# Substitutions in a minibinder against a Marinomonas 3'-5' exoribonuclease

Target exoribonuclease: MKVIVTDIETKDTLQTAVILSIGAVVVDTDTLTIGETFYCVMDENQPGRTVSESTMVWWEKQKKENPEAWSAAFPRYSMTFLKEGLNIFKEWIEETGIKRPQVFGNGPEFDNMILEHAFKTELGRSAPWDFGSNQSIRTAVLFGRELLGINPKYELSFEGCQHIAISDALHEARTLIEILKAFKGALKTEVAA

Starting minibinder: MSELERLVRRALEENDPPANGAVVSVPLSPLVERYGLRETERALRKVVRENGVANAPAFTMRRPHRGRDYFVQFVEIDDKPYAQIIGLPRR

The predicted pose of the binder on its target:
């Protein structure tokens, strides 16, 4: 089946957070391949959405320690407004042709819940996935660790720049693929017995 | 196409980050010093838009000769201008 892996960058951890960027990746769980990608950076001026001091202290550290991630989140020229970015994201999901997509966050209590809140407040509609379709990269990682003795989240080399939403989403997608490979391998071994 | 647009296009074409979310930040200071900040920013946006991908976010561009898509935006790193290029899997 095809699933969607999401990652967002924000100015808060509450569901009302200002959303700076959305990264998303299609994963084919049958072929174990990366598919379509989405990346959108939004204008930070989002009336009614929240900013936390601790998150902004963290971004100030990124400005010094990881300037590429900071500059990706706070670019110099016109960005997409949140309402437009959410609409383009919805259209991208629809164009994948995935019916009732399973959507993985890291975890969904952050990525998916903030996005669901934003869809409701900005577009007056639900996010384009079912409430029961929210899934967790963290849970997959836990099972890989406890059942298979692997931890690809930390064992795979990181491509790109940490804390850029699309780079993080791609790393999470590769992590999920390695966990799925290991589960499929374990099932084949049981059949041989 | 202006000389500035040609130079911007060349700078982008000389940089090919892998299609795995890899990032390259291309210095634009020589162009900004010669042509101005606003003119260089406008030229970058025009080049990216002319190579845009249908139904993709603004700043997504395609390079058919490389079989890859890219996200490209005008950024500042340590108060200096760059074209930040992120390599994406082709849709």
């Amino acid at each position: 089946m095809k699933v969607i892996v999401t990652d967002i960058e924000t100015k808060d951890t509450l569901q009302t957070a200002v959303i700076l960027s959305i990264g998303a990746v299609v994963v084919d769980t049958d072929t174990l391949t990366i598919g379509e990608t989405f990346y959108c950076v939004m204008d930070e001026n989002q009336p009614g959405r929240t900013v936390s001091e601790s998150t902004m202290v963290w971004w100030e550290k990124q400005k010094k320690e990881n300037p590429e991630a900071w500059s990706a989140a706070f670019p110099r020229y016109s960005m997409t407004f949140l309402k437009e970015g959410l609409n383009i994201f919805k259209e991208w999901i629809e164009e994948t042709g995935i019916k009732r997509p399973q959507v993985f966050g890291n975890g969904p209590e952050f990525d998916n819940m903030i996005l669901e809140h934003a869809f409701k407040t900005e577009l007056g509609r639900s996010a384009p996935w079912d409430f029961g379709s929210n899934q967790s990269i963290r849970t997959a990682v836990l099972f890989g660790r406890e059942l298979l003795g692997i931890n690809p989240k930390y064992e795979l080399s990181f491509e790109g720049c940490q804390h850029i939403a699309i780079s993080d989403a791609l790393h999470e997608a590769r992590t999920l693929i390695e966990i799925l490979k290991a589960f499929k391998g374990a099932l084949k071994t049981e059949v041989a017995a | 196409m202006s000389e500035l647009e040609r130079l911007v296009r060349r700078a982008l074409e000389e940089n090919d980050p892998p299609a795995n979310g890899a990032v390259v930040s291309v210095p634009l200071s020589p162009l900004v010093e010669r042509y101005g900040l606003r003119e260089t920013e406008r030229a970058l946006r025009k080049v990216v838009r002319e190579n845009g991908v249908a139904n993709a976010p603004a700043f997504t561009m395609r390079r058919p000769h490389r079989g890859r898509d890219y996200f490209v935006q005008f950024v500042e790193i340590d108060d200096k201008p760059y074209a930040q290029i992120i390599g994406l899997p082709r849709r």

The site on the target comprises a strand from G35 to V41, a helix and loop from P67 to T80, a helical face bearing I88 and E95, and a patch between E159 and L170. All structures and effects come from comparing computed models, not from measurement. Each design is built on and compared with the template, the best sequence so far. Substitutions are always in the binder.

## R45F, F74W and V75Y

Binder R45 grazes target Y77. On the binder's third strand, F74 lies against target R76 and Y77 and forms a backbone hydrogen bond with R76, while V75 touches target S71 and P75. With these substitutions, binding is expected to fall sharply.

F45 meets target Y77, but W74 loses the backbone bond and Y75 trades target P75 for E68. The larger rings may displace the strand.

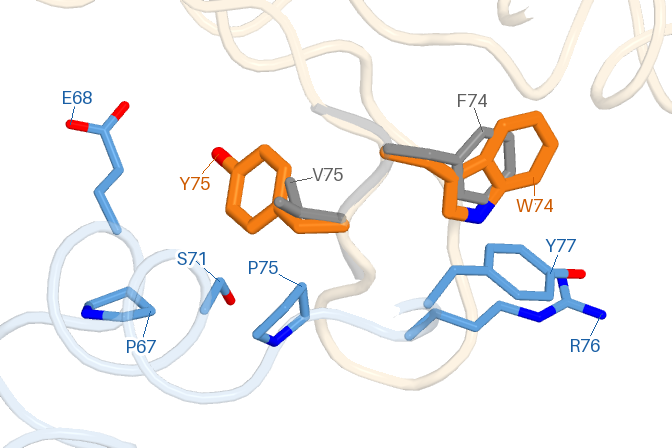
F74W and V75Y near target S71, P75, R76 and Y77, with old side chains gray, new ones orange and target residues blue. Each close-up shows one of several predicted models, with close polar atoms joined by dashes; a bond that most other predictions lack is treated as absent in the text.

## L37M, P57A and Q84D

Binder L37 skims target R76, P57 nestles among target F38, Y39, C40 and I88, and Q84 hydrogen-bonds to target S71 and the E68 backbone. In predicted binding, this design is severely impaired.

It cannot be placed reliably on the target, so its contacts are unknown. Losing the proline ring or the glutamine's hydrogen-bond donor could contribute.

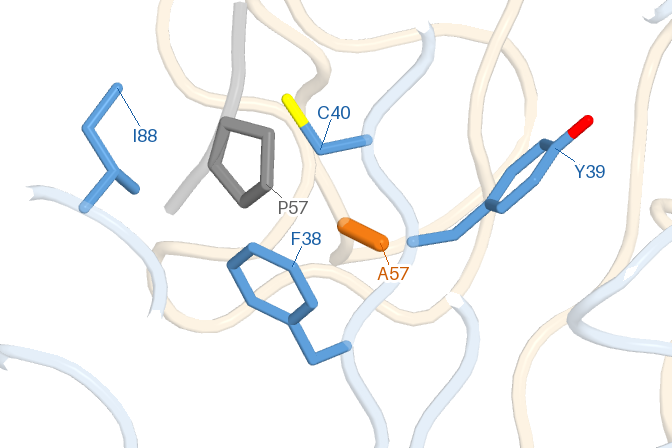
P57A, overlaid on the template's pose, with target F38, Y39, C40 and I88.

## E41P

E41, in the binder's third helix, rests against target Y77. Against the template, E41P likely ties on predicted binding, and it is not kept.

Proline preserves the contact, suggesting that it does not require a charge.

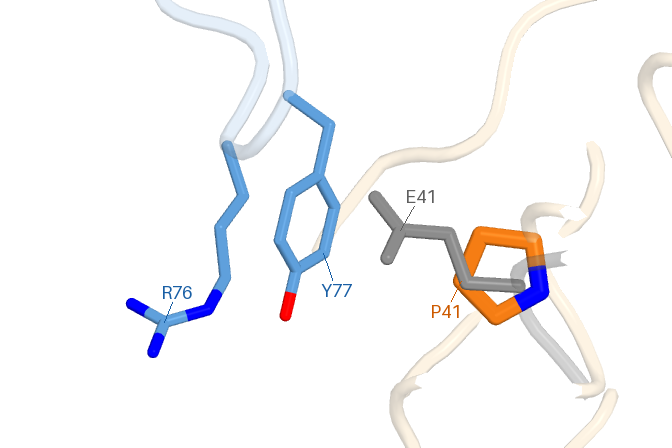
E41P beside target R76 and Y77.

## F71Y

Binder F71 lies across Y39 and V41 of the target strand. The prediction for F71Y, in short, is better binding, and this design becomes the template.

Y71 keeps both contacts, adds target C40 and hydrogen-bonds to the V41 backbone. Its hydroxyl probably anchors a ring that already fits.

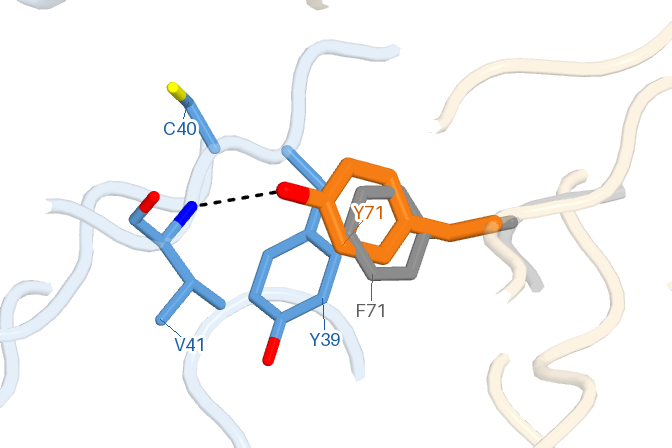
F71Y with target Y39, C40 and V41.

## F59L and F74D

Binder F59 brushes target Y77 and M79, and F74 covers target R76 and Y77. These substitutions are predicted to weaken binding greatly.

L59 has no lasting contact. D74 keeps the backbone bond and gains a salt bridge to target R76, but leaves Y77. The charge pair apparently cannot make up for the lost rings.

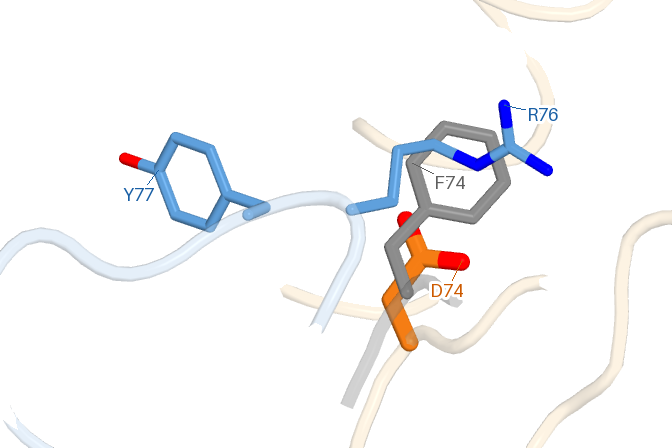
F74D beside target R76 and Y77.

## V23I, E76L and R90H

Binder V23 touches target E68 and C161, E76 forms a salt bridge with target R76, and R90 grazes target E36 and T37. Once all three are replaced, binding is expected to drop far below the template's.

I23 shifts from target E68 to G160, L76 loses the salt bridge, and H90 disengages. Binder G21 and Y71 also lose hydrogen bonds, so the damage may be spread across the interface.

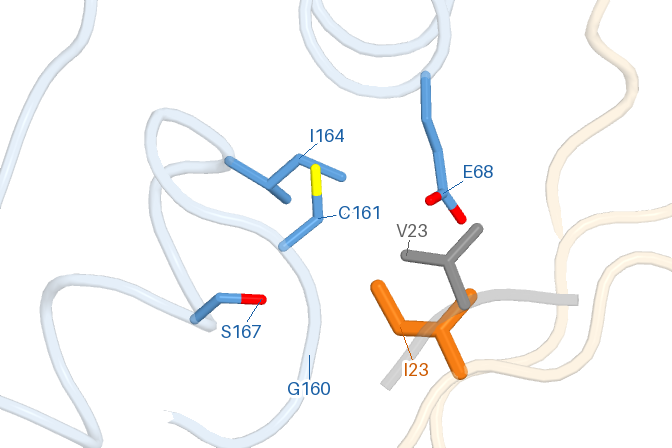
V23I among target E68, G160, C161, I164 and S167.

## T60S, F74H and V75I

Binder T60 has no stable contact, whereas F74 meets target R76 and Y77, and V75 meets target S71 and P75. Modelled binding is heavily impaired.

S60 stays unengaged, H74 retains only the backbone bond, and I75 loses target P75. Thinner packing along the target loop is a plausible cause.

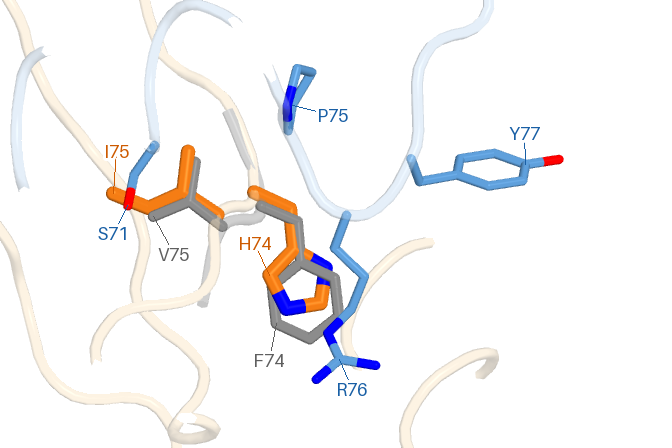
F74H and V75I with target S71, P75, R76 and Y77.

## F74E

Here only binder F74, whose ring spans target R76 and Y77, is replaced. Against the template, F74E is predicted to lose on binding by a wide margin.

E74 keeps the backbone bond and touches target Y77, but neither packs against R76 nor forms a salt bridge with it. This surface seems to favor a phenyl ring over a complementary charge.

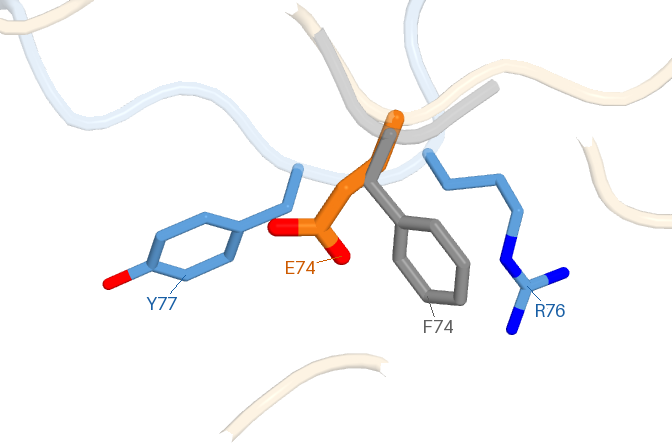
F74E beside target R76 and Y77.

## L37D, P57G and F74L

Binder L37 lies at the edge of target R76, P57 sits against target F38, C40 and I88, and F74 against target R76 and Y77. In brief, the models point to worse binding.

D37 gains a salt bridge to target R76 and a hydrogen bond to Y77. However, G57 makes only glancing contact and L74 no longer packs against target R76, which probably outweighs those gains.

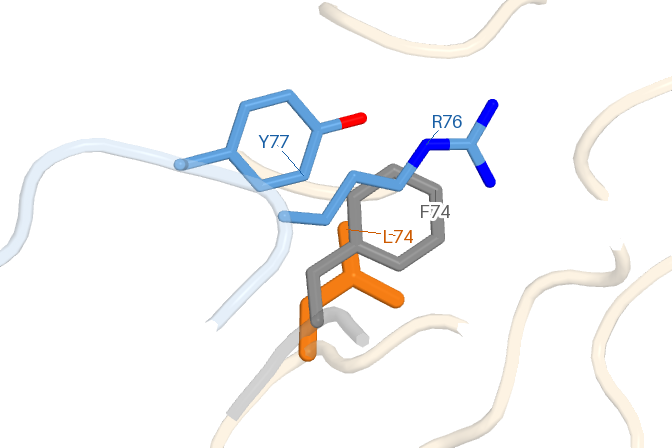
F74L beside target R76 and Y77.

## N20D, E41L and Y71F

Binder N20 hydrogen-bonds to target E159, E41 touches target Y77, and Y71 bonds to the target V41 backbone. The combination is predicted to weaken binding.

D20 loses its bond to target E159, perhaps through charge repulsion. L41 still touches target Y77, while F71 gives up its hydrogen bond and target C40. These effects cannot be separated here.

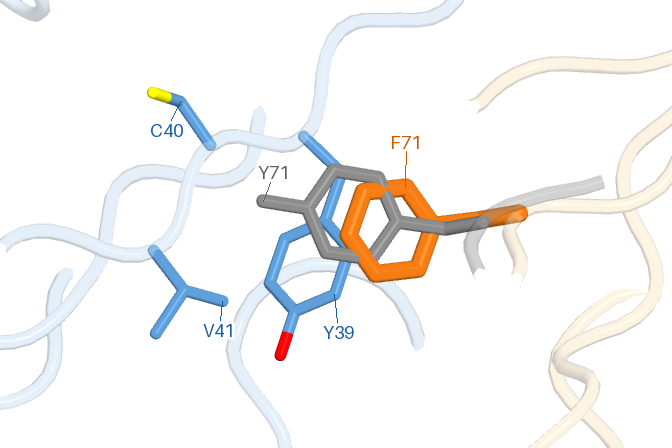
Y71F with target Y39, C40 and V41.

## G21T and L37D

The backbone of binder G21 hydrogen-bonds to target S167, and L37 just reaches target R76. With both replaced, binding is expected to stay about level, and the template is retained.

T21 bonds instead to the target E159 backbone and touches I166 and S167. D37 again engages target R76 and Y77. Losses elsewhere, including the bond from binder S25 to target E68, may cancel these additions.

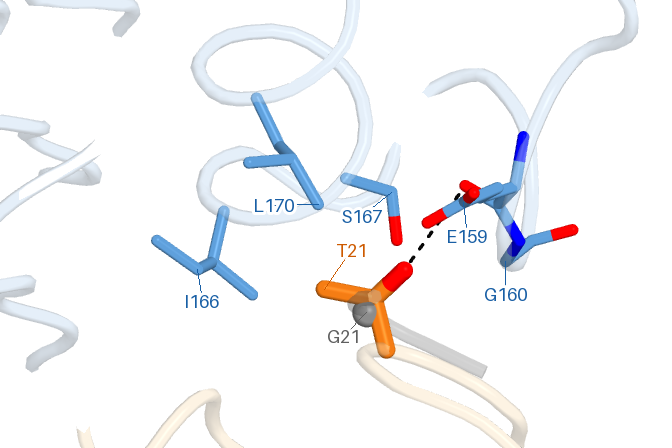
G21T among target E159, G160, I166, S167 and L170.

## A56V, I77P and I86F

Binder A56 skims target I88, I77 skims target P67, E68 and S71, and I86 sits against target Y39 and I164. Computed binding is badly impaired.

No dependable arrangement of the complex emerges, so contacts offer no explanation. Proline may distort the binder strand, or phenylalanine may be too bulky.

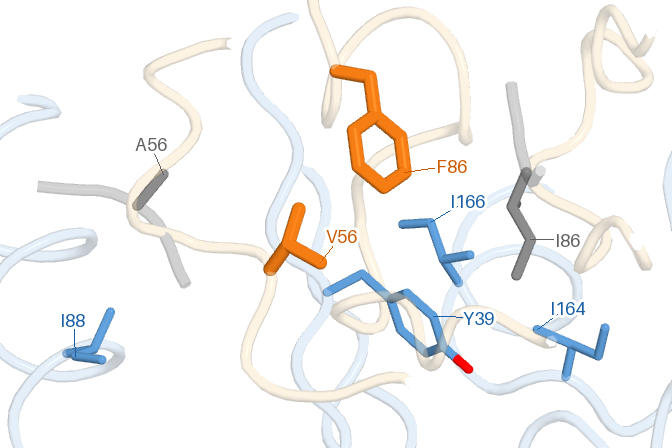
I86F and A56V, overlaid on the template's pose, with target Y39, I88, I164 and I166.

## E76K

Binder E76 lies along target R76 in a salt bridge. Set against the template, E76K likely loses on predicted binding.

K76 puts a positive charge beside the arginine, presumably turning attraction into repulsion.

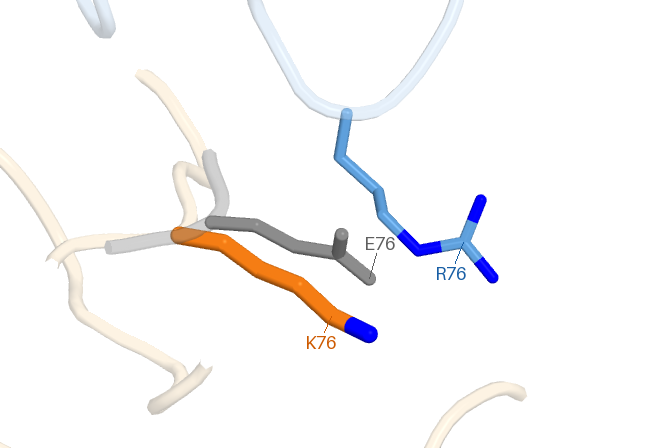
E76K beside target R76.

## V8I, A58P and H65E

Binder V8, A58 and H65 all lack persistent contact with the target. The short prediction is better binding, and all three substitutions join F71Y in the template.

I8 and E65 remain unengaged, while P58 lightly touches target T80, E84 and I88. Binder R91 gains contact with target W92 and a salt bridge to E95. Proline may stiffen the loop beside binder P57, although no substitution is tested alone.

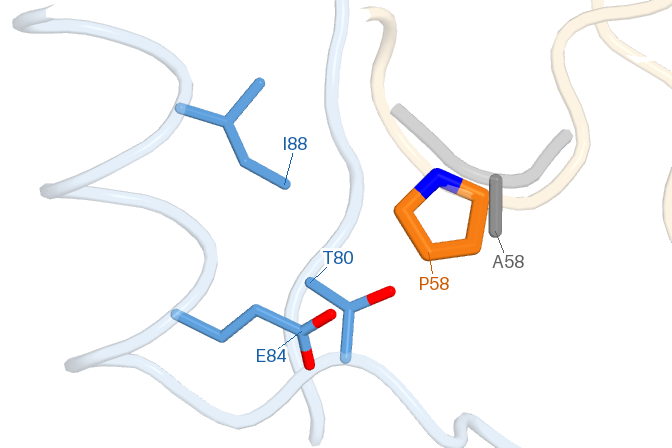
A58P near target T80, E84 and I88.

## Y71F

Binder Y71 contacts target Y39, C40 and V41 and bonds to the V41 backbone. Reverting it alone is predicted to weaken binding.

F71 keeps target Y39 and V41 but loses C40 and the hydrogen bond, supporting an anchoring role for the hydroxyl.

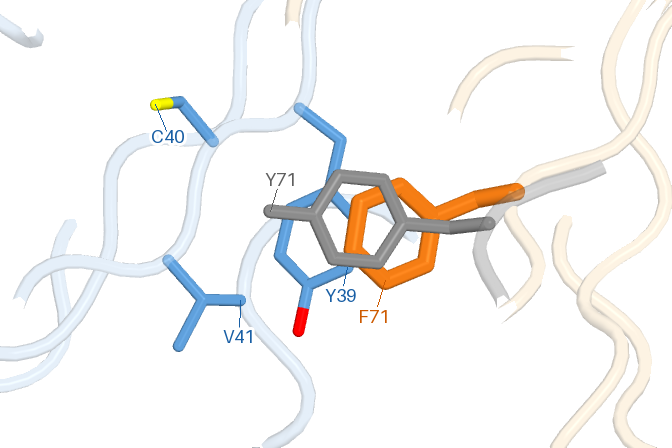
Y71F against target Y39, C40 and V41.

## Y71L and Q73E

Binder Y71 spans target Y39 to V41, and Q73 touches target V41 and P75. Once both are substituted, binding is expected to decrease steeply.

The binder's position is too uncertain to assign contacts. Removing the ring and hydroxyl while placing a charge by nonpolar residues may be responsible.

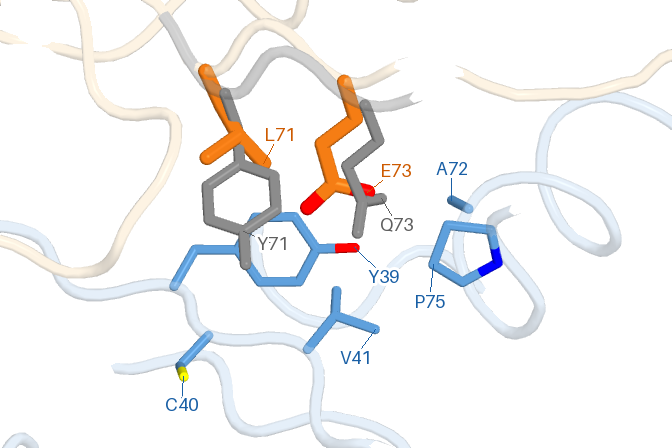
Y71L and Q73E, overlaid on the template's pose, with target Y39, C40, V41, A72 and P75.

## G21L and A22E

Binder G21 bonds through its backbone to target S167, and A22 brushes target G160 and S167. In modelled binding, this design is impaired.

L21 touches target I166, S167 and L170 but loses the bond, and E22 finds no steady partner. Binder N20, V23 and P89 shed contacts, suggesting that the added bulk displaces its neighbors.

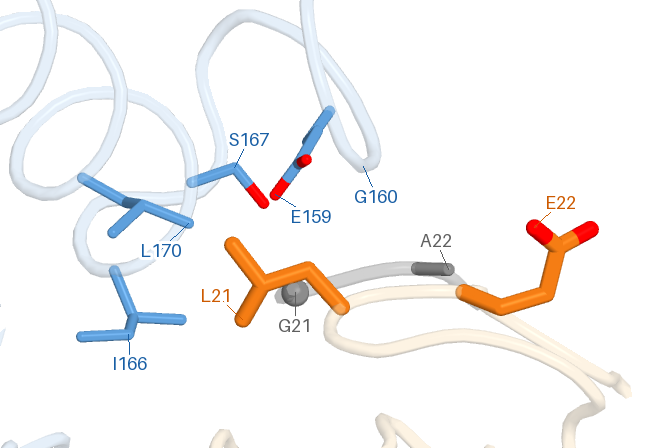
G21L and A22E near target E159, G160, I166, S167 and L170.

## F59H and R90P

Binder F59 only grazes target Y77, M79 and T80, while the R90 backbone hydrogen-bonds to target T37. Against the template, this pair likely wins on predicted binding, and both are kept.

H59 settles against target Y77, S78 and M79 and hydrogen-bonds to the M79 backbone. P90 preserves the bonds to target T37, and binder E41 gains a salt bridge to target R76. A smaller, polar ring may suit this target loop, and proline may steady the binder's tail, but their shares are unresolved.

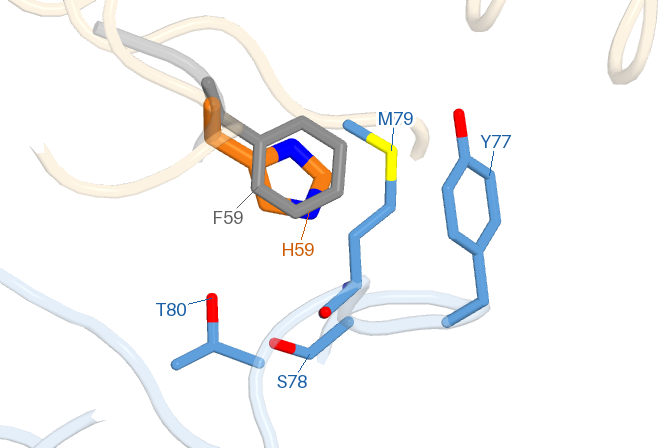
F59H with target Y77, S78, M79 and T80.

## The resulting design: A58P, F59H, F71Y, R90P, V8I and H65E

The best design carries these six substitutions. It is predicted to bind far better than the starting minibinder, and its interface is modelled with confidence.

Final sequence: MSELERLIRRALEENDPPANGAVVSVPLSPLVERYGLRETERALRKVVRENGVANAPPHTMRRPERGRDYYVQFVEIDDKPYAQIIGLPPR

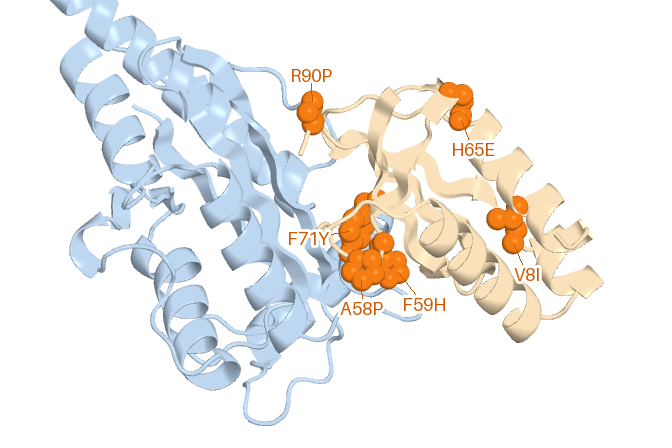
The final complex, with the target pale blue, the binder pale orange and the substituted side chains as orange spheres.

The predictions favor an interface built around the binder's third strand. Position 71 prefers tyrosine, with its ring on target Y39 and V41 and a hydrogen bond to the V41 backbone. Position 74 prefers phenylalanine over target R76 and Y77, and position 76 an acid paired with target R76. Single substitutions support all three preferences.

Evidence from combined substitutions is less direct. In the binder, it favors prolines at 57, 58 and 90, a histidine at 59 that reaches the target M79 backbone, and keeping V75, Q84 and I86. Binder position 41 tolerates proline, and T21 with D37 is about neutral.

The predictions argue against replacing binder F74, removing the Y71 hydroxyl or putting a positive charge at binder position 76, and more tentatively against shrinking P57 or placing leucine and glutamate at 21 and 22. They favor new polar bonds that preserve the existing packing over salt bridges gained at its expense.